Questions and Predictions on a Minibinder for a Nitrilase-Related Hydrolase

The target is a nitrilase-related carbon-nitrogen hydrolase from Actinomycetes, and the sequence shown may be one domain of it. Every structure and every binding effect below is computed; none has been measured.

Target sequence: MGENLVVAAVQPRVLDGDVEANVASHAESIISADARLVVFPELSLTGYRVDAEPVDLAGDAVAELVRACAATRSVALAGAPVETPGGRFIAMVRVDAAGVTVAYRKTF

Starting minibinder, the first incumbent: MTVELTYEQYEIIEEALPAIWASGIGGYSKDRERINRIIIRLLRQAPKLSPAELRAEVREAMREAQ

In silico complex, binder last:
């Protein structure tokens, strides 16, 4: 069997400002897709508002995503606002079993 | 939606998606939807393309996203 890799594009329902609920739905999507790569839309983790509070990428809120990726051996790409000393950005974060990194960022 | 890719197609796609996403204007719902459609179209075509053809489609998608 040749090694084919599954890529899923998913658009979960997003609840503005409710990061914990959105993380849970993203994690459920990651588990259900059981794909190598799961792609979510821009700002999917916080909602589609530019004034959403930044997500702490090292915090407990995103840990559920890391666990979901570990369980399925997948990578997830999701959108969130982040705060850095250099400013506030809209980020696409890459999540895998090792943690969360910023894949790309852009200004608001 | 889901697609199955060969390893080389997958590597091209995984590298390309953040760059395509970054080409749009952040925070505007119209741009978010447009970029998502570009990404979905690219994913739908990828299994049908050679690696060279897919790289060309990625370049077109990035241009379209800007």
């Amino acid at each position: 069997m040749g090694e084919n890799l599954v890529v899923a594009a998913v658009q979960p329902r997003v609840l503005d400002g409710d990061v914990e609920a959105n993380v849970a739905s993203h994690a459920e999507s990651i588990i259900s897709a059981d794909a190598r790569l799961v792609v979510f839309p821009e700002l999917s983790l916080t909602g589609y508002r530019v004034d959403a509070e930044p997500v702490d990428l090292a915090g407990d809120a995103v840990a559920e995503l890391v666990r979901a990726c570990a369980a399925t051996r997948s990578v997830a790409l999701a959108g969130a606002p982040v705060e850095t000393p250099g400013g506030r950005f809209i980020a696409m974060v890459r999540v895998d079993a090792a943690g969360v990194t910023v894949a790309y960022r852009k200004t608001f | 939606m889901t697609v199955e890719l060969t390893y080389e197609q997958y590597e091209i796609i995984e590298e390309a998606l953040p760059a395509i996403w970054a080409s749009g204007i952040g925070g505007y719902s119209k741009d978010r939807e447009r970029i998502n459609r570009i990404i979905i179209r690219l994913l739908r075509q990828a299994p049908k393309l050679s690696p060279a053809e897919l790289r060309a489609e990625v370049r077109e998608a990035m241009r379209e996203a800007q």

1. What does the double mutant Leu5Ile plus Glu14Ala do? Binder Leu5 sits in the first strand, where its backbone hydrogen-bonds with the backbone of target Leu5 and its side chain packs against target Val7. Binder Glu14, on the first helix, forms a salt bridge with target Arg94. Prediction: the pair is neutral, and the incumbent stays. Ile5 keeps both of the old contacts, while Ala14 has no steady contact with the target. Binder Trp21 also shifts, with its side chain now hydrogen-bonding to the backbone of target Phe40. Ile resembles Leu in size and greasiness, which probably explains why position 5 is undisturbed; why losing the salt bridge costs nothing visible is not clear from the contacts.

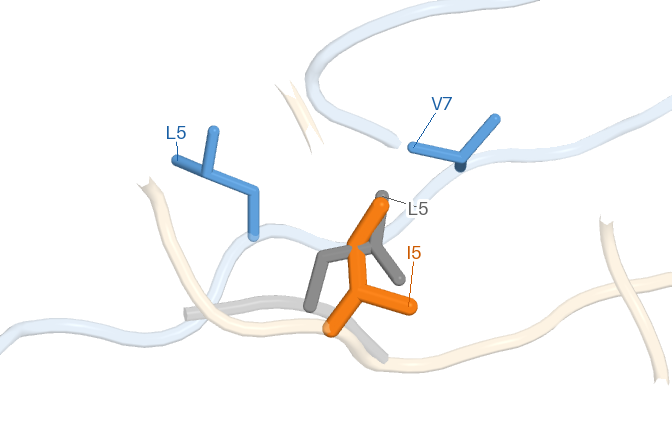
Close-up of Leu5Ile, with the old side chain in gray, the new one in orange, and target residues Leu5 and Val7 in blue. Dashes in these pictures mark polar contacts in a single prediction; the text follows the consensus of the predictions, so the two can differ.

2. How does the mutant Trp21Ile compare? Trp21 lies on the first helix and covers a broad patch of the target: Glu42, Ile90, Ala91, Met92, Tyr104 and Lys106. Its backbone also hydrogen-bonds to Lys106. Prediction: the substitution is beneficial, and Trp21Ile becomes the incumbent. Ile21 touches only Glu42 and Met92, and the backbone hydrogen bond to Lys106 is now made by the neighboring binder residue, Ala22. Since the new side chain makes fewer contacts than the old, the contact list does not explain the gain. A smaller, non-aromatic side chain may simply fit better here.

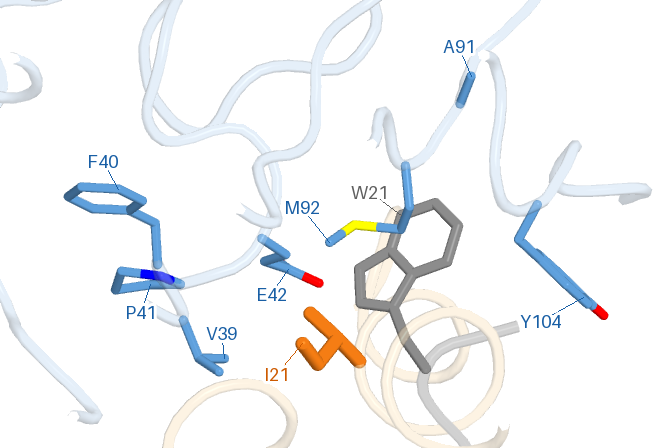
Close-up of Trp21Ile, with target residues Val39, Phe40, Pro41, Glu42, Ala91, Met92 and Tyr104.

3. Can an aromatic ring replace the charge at position 32, in the mutant Arg32Phe? Arg32 is on the second helix, against target Glu42 and Tyr48. Prediction: the substitution is deleterious, so the incumbent is kept. Phe32 still reaches both Glu42 and Tyr48, but the backbone hydrogen bond from binder Ala22 to Lys106 disappears. The likely reason is charge: Arg is positive and suits the negative Glu42, whereas Phe has nothing to offer it.

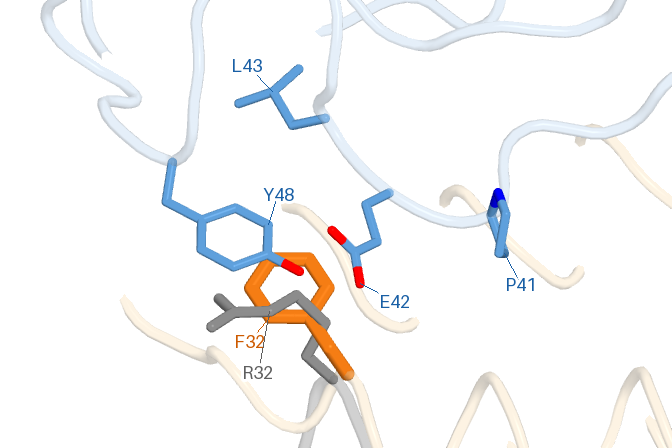
Close-up of Arg32Phe, with target residues Pro41, Glu42, Leu43 and Tyr48.

4. What does a larger, greasier side chain do at position 2, in the mutant Thr2Leu? Thr2 is in the first strand, packed against target Val6 and Ala8. Prediction: predicted affinity barely moves, a neutral result, and the incumbent stands. Leu2 rests on the same two residues. Both neighbors are small and non-polar, so Thr and Leu are probably both acceptable to them.

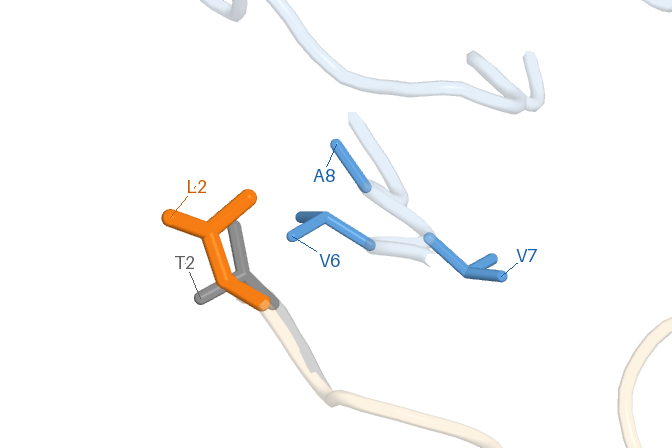
Close-up of Thr2Leu, with target residues Val6, Val7 and Ala8.

5. What follows from lengthening the side chain at position 22, in the mutant Ala22Leu? Ala22, on the first helix, touches target Tyr104, and its backbone hydrogen-bonds to Lys106. Prediction: predicted affinity rises, and Ala22Leu joins Trp21Ile in the incumbent. Leu22 keeps the backbone hydrogen bond and now packs on Glu42, Ile90, Ala91, Met92, Tyr104, Arg105 and Lys106. Binder Gly24 adds a backbone hydrogen bond to Lys106, while binder Ile25 gives up its contacts with Glu42, Leu43 and Ile90. The gain plausibly comes from a larger non-polar side chain covering a largely non-polar patch that Ala is too short to fill.

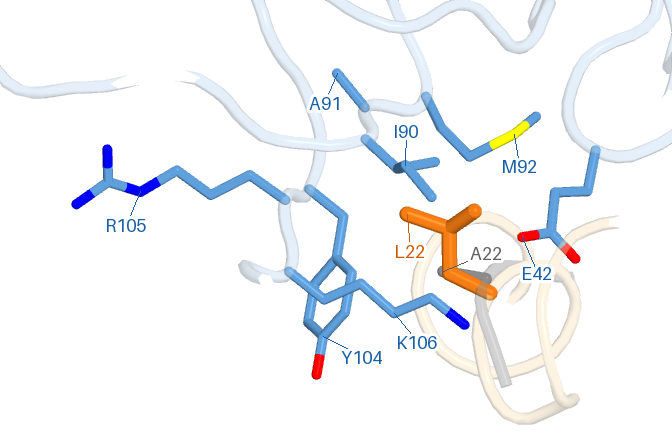
Close-up of Ala22Leu, with target residues Glu42, Ile90, Ala91, Met92, Tyr104, Arg105 and Lys106.

6. Does the mutant Ser29Pro matter? Ser29 belongs to the second helix and has no steady contact with the target. Prediction: the substitution is neutral, and the incumbent is unchanged. Pro29 has no steady contact either, so the interface offers little reason for a change in binding.

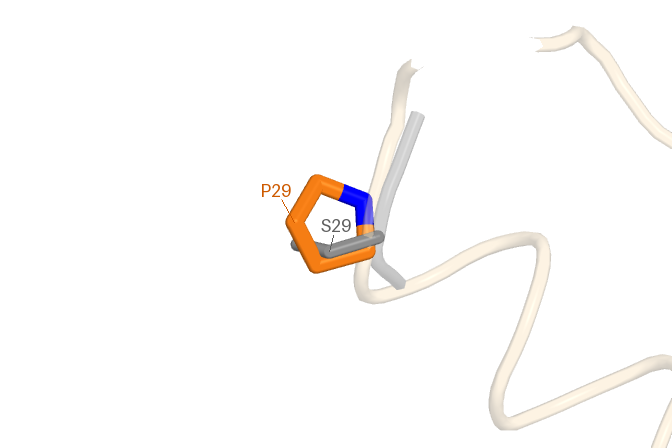
Close-up of Ser29Pro, where no target residue is close enough to be drawn.

7. What does the double mutant Glu14Tyr plus Gly26Pro do? Glu14, on the first helix, packs on target Leu37 and forms a salt bridge with Arg94. Gly26, in the loop between the helices, only grazes Glu42, Leu43, Val50 and Lys106. Prediction: the pair is beneficial, and both substitutions enter the incumbent. Tyr14 still packs on Leu37 and Arg94, with a hydrogen bond to Arg94 in place of the salt bridge. Pro26 packs on Ile90 and Lys106. Nearby, the backbone of binder Gly27 hydrogen-bonds to Glu42, and binder Arg32 settles against Pro41 and Glu42. Added non-polar surface at both positions is a reasonable explanation, but the two changes are not separated, so neither can claim the gain.

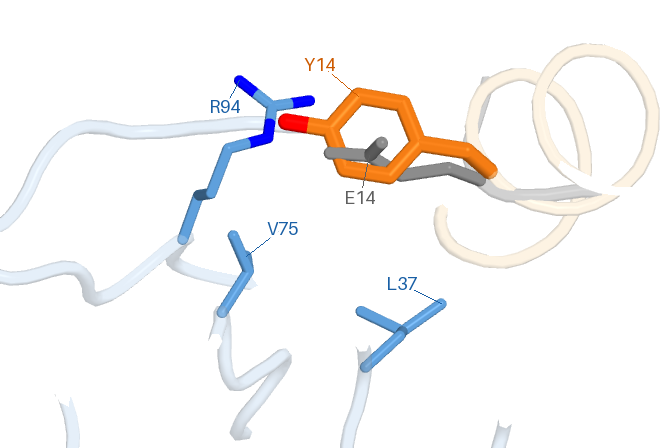
Close-up of Glu14Tyr, with target residues Leu37, Val75 and Arg94.

8. Is there room for a large aromatic side chain at position 23, in the mutant Ser23Trp? Ser23 lies in the loop after the first helix and has only marginal contact with target Lys106. Prediction: predicted affinity falls, and the incumbent remains. Trp23 makes only glancing contact with Tyr104 and Lys106, and binder Pro18 loses its packing on Tyr104. The bulky ring probably gains too little contact to repay the disturbance.

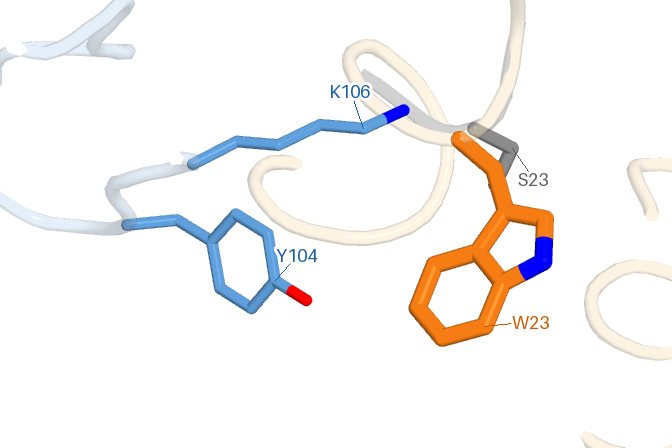
Close-up of Ser23Trp, with target residues Tyr104 and Lys106.

9. What if binder position 5 turns polar, in the mutant Leu5Gln? Leu5 pairs through its backbone with target Leu5 and packs its side chain on target Val7. Prediction: the substitution is deleterious, and the incumbent is retained. The backbone pairing survives, but the packing on Val7 is gone, although binder Tyr7 now reaches target Leu5. A polar side chain is likely a poor partner for the greasy Val7.

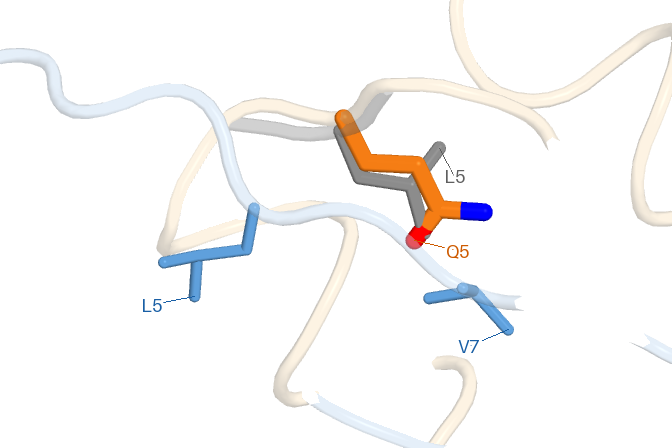
Close-up of Leu5Gln, with target residues Leu5 and Val7.

10. How does the double mutant Pro18Asp plus Ala19Met fare? Both positions are on the first helix. Pro18 packs on target Leu77, Met92, Ala103 and Tyr104, and Ala19 packs on Tyr104. Prediction: the pair is strongly deleterious, and the incumbent holds. Asp18 keeps only Met92, and Met19 has no steady contact. Binder Tyr14 slides from Arg94 toward Leu77, and binder Thr2 and Ile21 lose their contacts with Val6 and Glu42. A negative charge among mostly non-polar neighbors is a likely cause, though the share due to Met19 cannot be told apart.

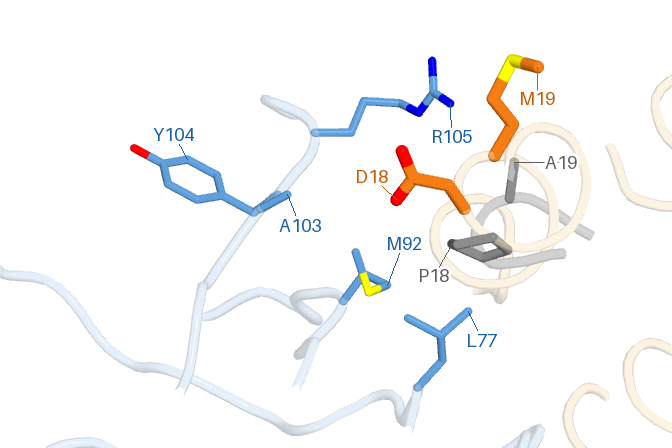
Close-up of Pro18Asp and Ala19Met, with target residues Leu77, Met92, Ala103, Tyr104 and Arg105.

11. Does an aromatic side chain help in the first strand, in the mutant Glu4Tyr? Glu4 has only light contact with target Asn4, Leu5 and Val6. Prediction: the effect is neutral, and the incumbent does not change. Tyr4 packs more firmly on Asn4 and Val6, and binder Tyr7 reaches Leu5, but binder Thr2 lets go of Val6. The new contacts may be offset by that loss.

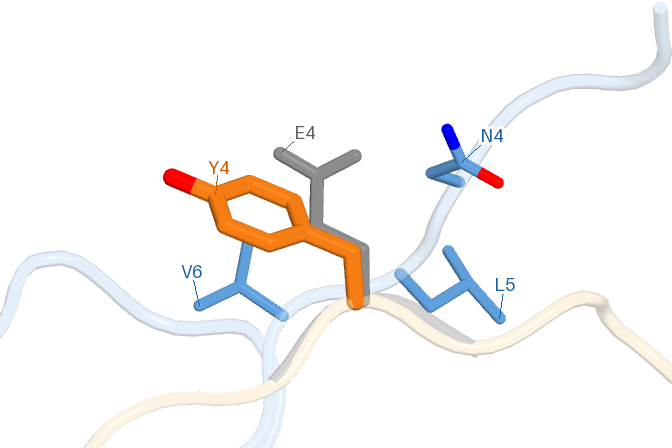
Close-up of Glu4Tyr, with target residues Asn4, Leu5 and Val6.

12. What happens when the charge at position 32 is reversed, in the double mutant Arg32Glu plus Ile40Val? Arg32 packs on target Pro41, Glu42 and Tyr48 and forms a salt bridge with Glu42. Ile40, further along the second helix, just brushes Ala9. Prediction: predicted affinity falls sharply, and the incumbent stays. Glu32 keeps Tyr48, adding a hydrogen bond to it, but loses Pro41 and Glu42; Val40 has no steady contact. Two negative side chains, Glu32 and target Glu42, should repel each other, which probably accounts for much of the drop, though Val40 may contribute.

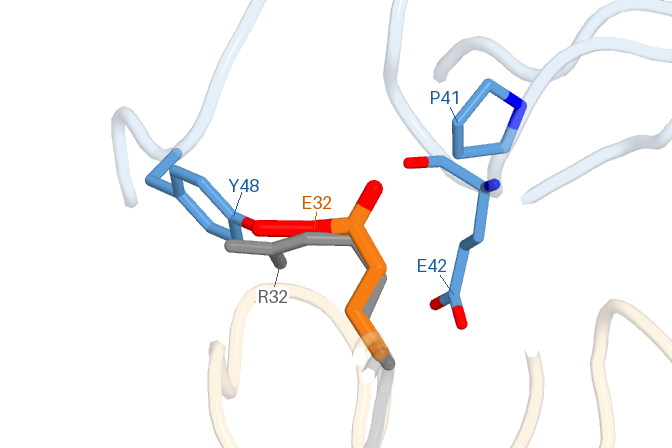
Close-up of Arg32Glu, with target residues Pro41, Glu42 and Tyr48.

13. Would a longer, more flexible side chain serve better at position 21, in the mutant Ile21Met? Ile21 packs on target Pro41, Glu42 and Met92. Prediction: the substitution is deleterious, and Ile21 stays in the incumbent. Met21 reaches Val39, Pro41, Leu77 and Met92 but leaves Glu42. Binder Pro18 loses Met92 and Tyr104, and binder Tyr14 loses Leu37. The longer side chain seems to gain its contacts at the expense of its neighbors.

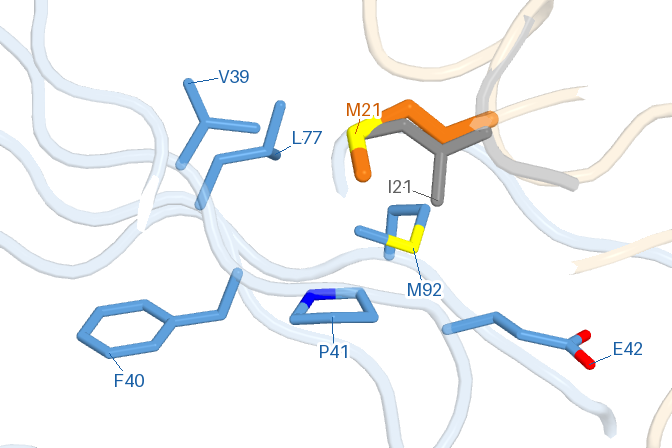
Close-up of Ile21Met, with target residues Val39, Phe40, Pro41, Glu42, Leu77 and Met92.

14. Can another non-polar residue stand in for the proline, in the mutant Pro18Val? Pro18 packs on target Leu77, Met92, Ala103 and Tyr104. Prediction: the substitution is strongly deleterious, and the incumbent is kept. Val18 touches only Met92 and Tyr104. Binder Tyr14 moves onto Leu77 and off Arg94, binder Ala19 leaves Tyr104, and binder Pro26 leaves Ile90. Val is non-polar too, so greasiness alone evidently does not suffice; the lost contacts suggest that proline's particular shape matters.

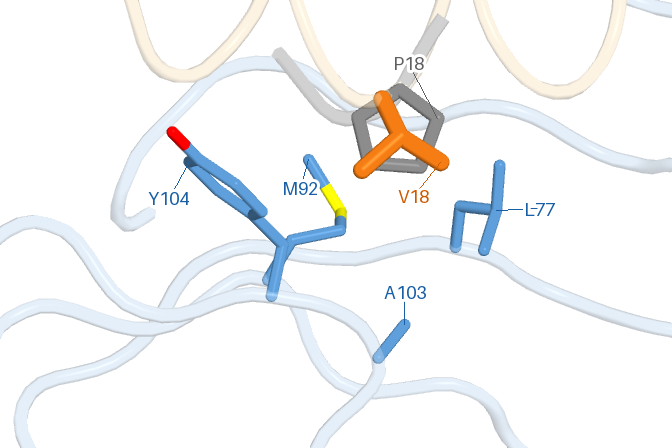
Close-up of Pro18Val, with target residues Leu77, Met92, Ala103 and Tyr104.

15. What does the double mutant Tyr28Asn plus Arg32Leu do? Tyr28, in the loop, only skims target Glu42. Arg32 packs on Pro41, Glu42 and Tyr48 and holds the salt bridge with Glu42. Prediction: predicted affinity falls, and the incumbent survives. Leu32 keeps only Tyr48, Asn28 touches nothing steadily, and the backbone hydrogen bond from binder Gly27 to Glu42 is lost. Removing the positive charge beside Glu42 is the likeliest cause, with some part for Asn28 still possible.

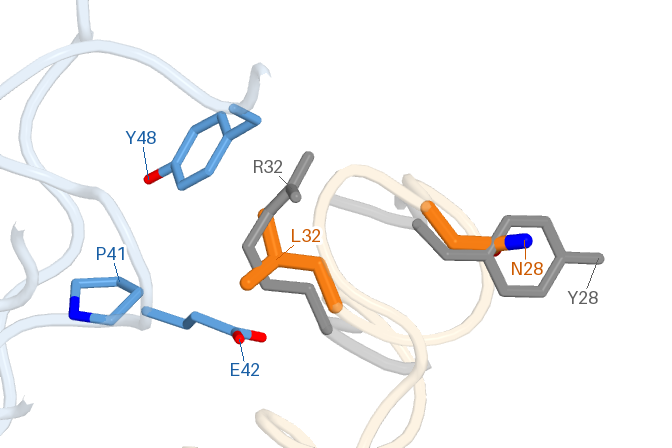
Close-up of Arg32Leu and Tyr28Asn, with target residues Pro41, Glu42 and Tyr48.

16. How does a polar side chain of similar length behave at position 22, in the mutant Leu22Gln? Leu22 packs on target Glu42, Ile90, Ala91, Met92, Tyr104 and Lys106, with a backbone hydrogen bond to Lys106. Prediction: the substitution is deleterious, and Leu22 remains in the incumbent. Gln22 keeps the hydrogen bond and most of the packing but leaves Glu42 and the side of Lys106. Binder Arg32 and Gly27 also lose their links to Glu42. A polar group is probably poorly matched to the non-polar surface of Ile90, Ala91 and Met92.

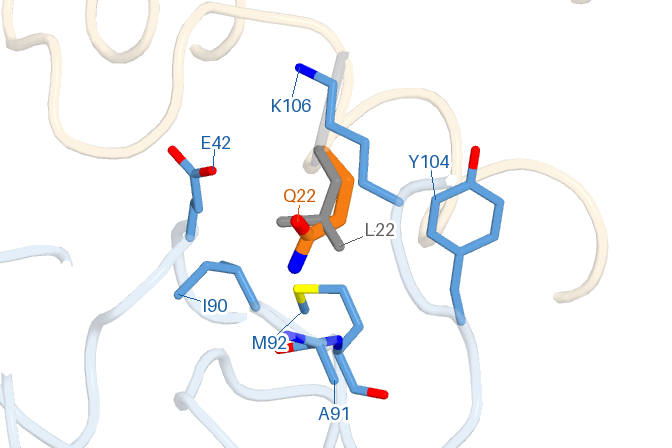
Close-up of Leu22Gln, with target residues Glu42, Ile90, Ala91, Met92, Tyr104 and Lys106.

17. Is the aromatic ring at position 7 needed, or does the mutant Tyr7Ser do as well? Tyr7, at the start of the first helix, has slight contact with target Leu5. Prediction: the substitution is neutral, and the incumbent is unaltered. Ser7 lightly touches Glu3 and Leu5. With so little contact before or after, a small effect is unsurprising.

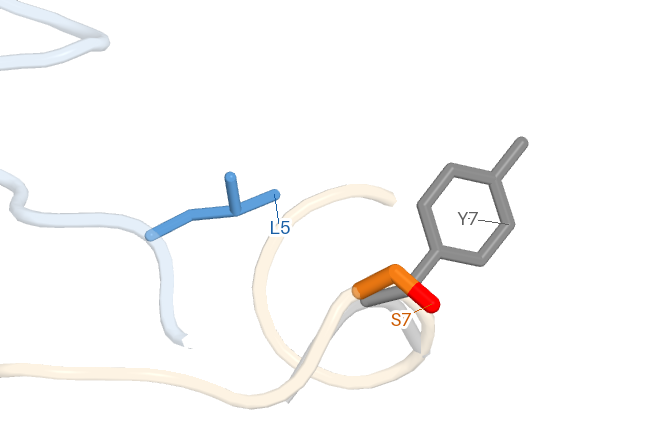
Close-up of Tyr7Ser, with target residue Leu5.

18. What does the double mutant Pro18Ile plus Gly27Asn do? Pro18 packs on target Leu77, Met92, Ala103 and Tyr104, and the backbone of Gly27, in the loop, hydrogen-bonds to Glu42. Prediction: the pair is strongly deleterious, and the incumbent stays. Ile18 keeps Leu77 and Met92 but not Ala103 or Tyr104, and Asn27 has no steady contact. Binder Ala19 also leaves Tyr104. Ile, like Val, fails to reproduce proline's full set of contacts, a likely part of the loss; how much Asn27 adds is unknown.

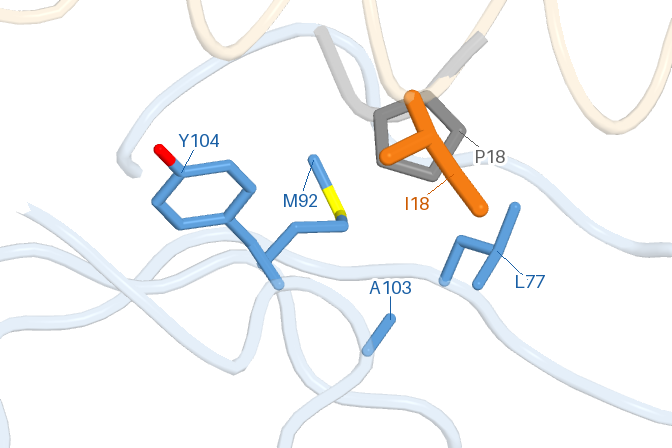
Close-up of Pro18Ile, with target residues Leu77, Met92, Ala103 and Tyr104.

The overall best is therefore the incumbent that carries Trp21Ile, Ala22Leu, Glu14Tyr and Gly26Pro, and its predicted affinity is far above that of the starting design.

Final sequence: MTVELTYEQYEIIYEALPAIILSGIPGYSKDRERINRIIIRLLRQAPKLSPAELRAEVREAMREAQ

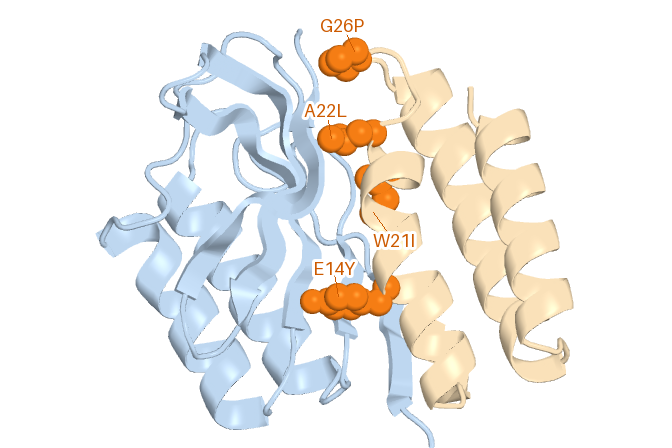
The whole final complex, with the target in pale blue, the binder in pale orange, and the side chains that differ from the start as orange spheres.

What does this target want from a binder? The predictions favor a first helix that sets compact, non-polar side chains against Met92, Tyr104 and their neighbors. Position 18 wants proline: Val alone is strongly deleterious, and Asp and Ile do just as badly in pairs. Position 22 wants Leu, which outperforms both the shorter Ala and the polar Gln. Position 21 favors Ile over either Trp or Met, so more reach is not automatically better.

Position 32 wants the positive charge of Arg beside target Glu42. Phe alone is deleterious, and Leu and Glu also lose in pairs, with the negative Glu faring worst. In the first strand, binder position 5 wants a non-polar side chain over target Val7: Gln is deleterious, while Ile is tolerated in a pair. The strand's backbone hydrogen bonds to target Leu5, Val7 and Ala9 run through the final model, though no substitution tests them directly.

Tyr14 and Pro26 are favored together, but their separate worth is unknown. Positions 2, 4, 7 and 29 tolerate the changes tried and offer little leverage. What the predictions advise against is polar or charged side chains in the non-polar patch, loss or reversal of the charge facing Glu42, and a bulky Trp at position 23.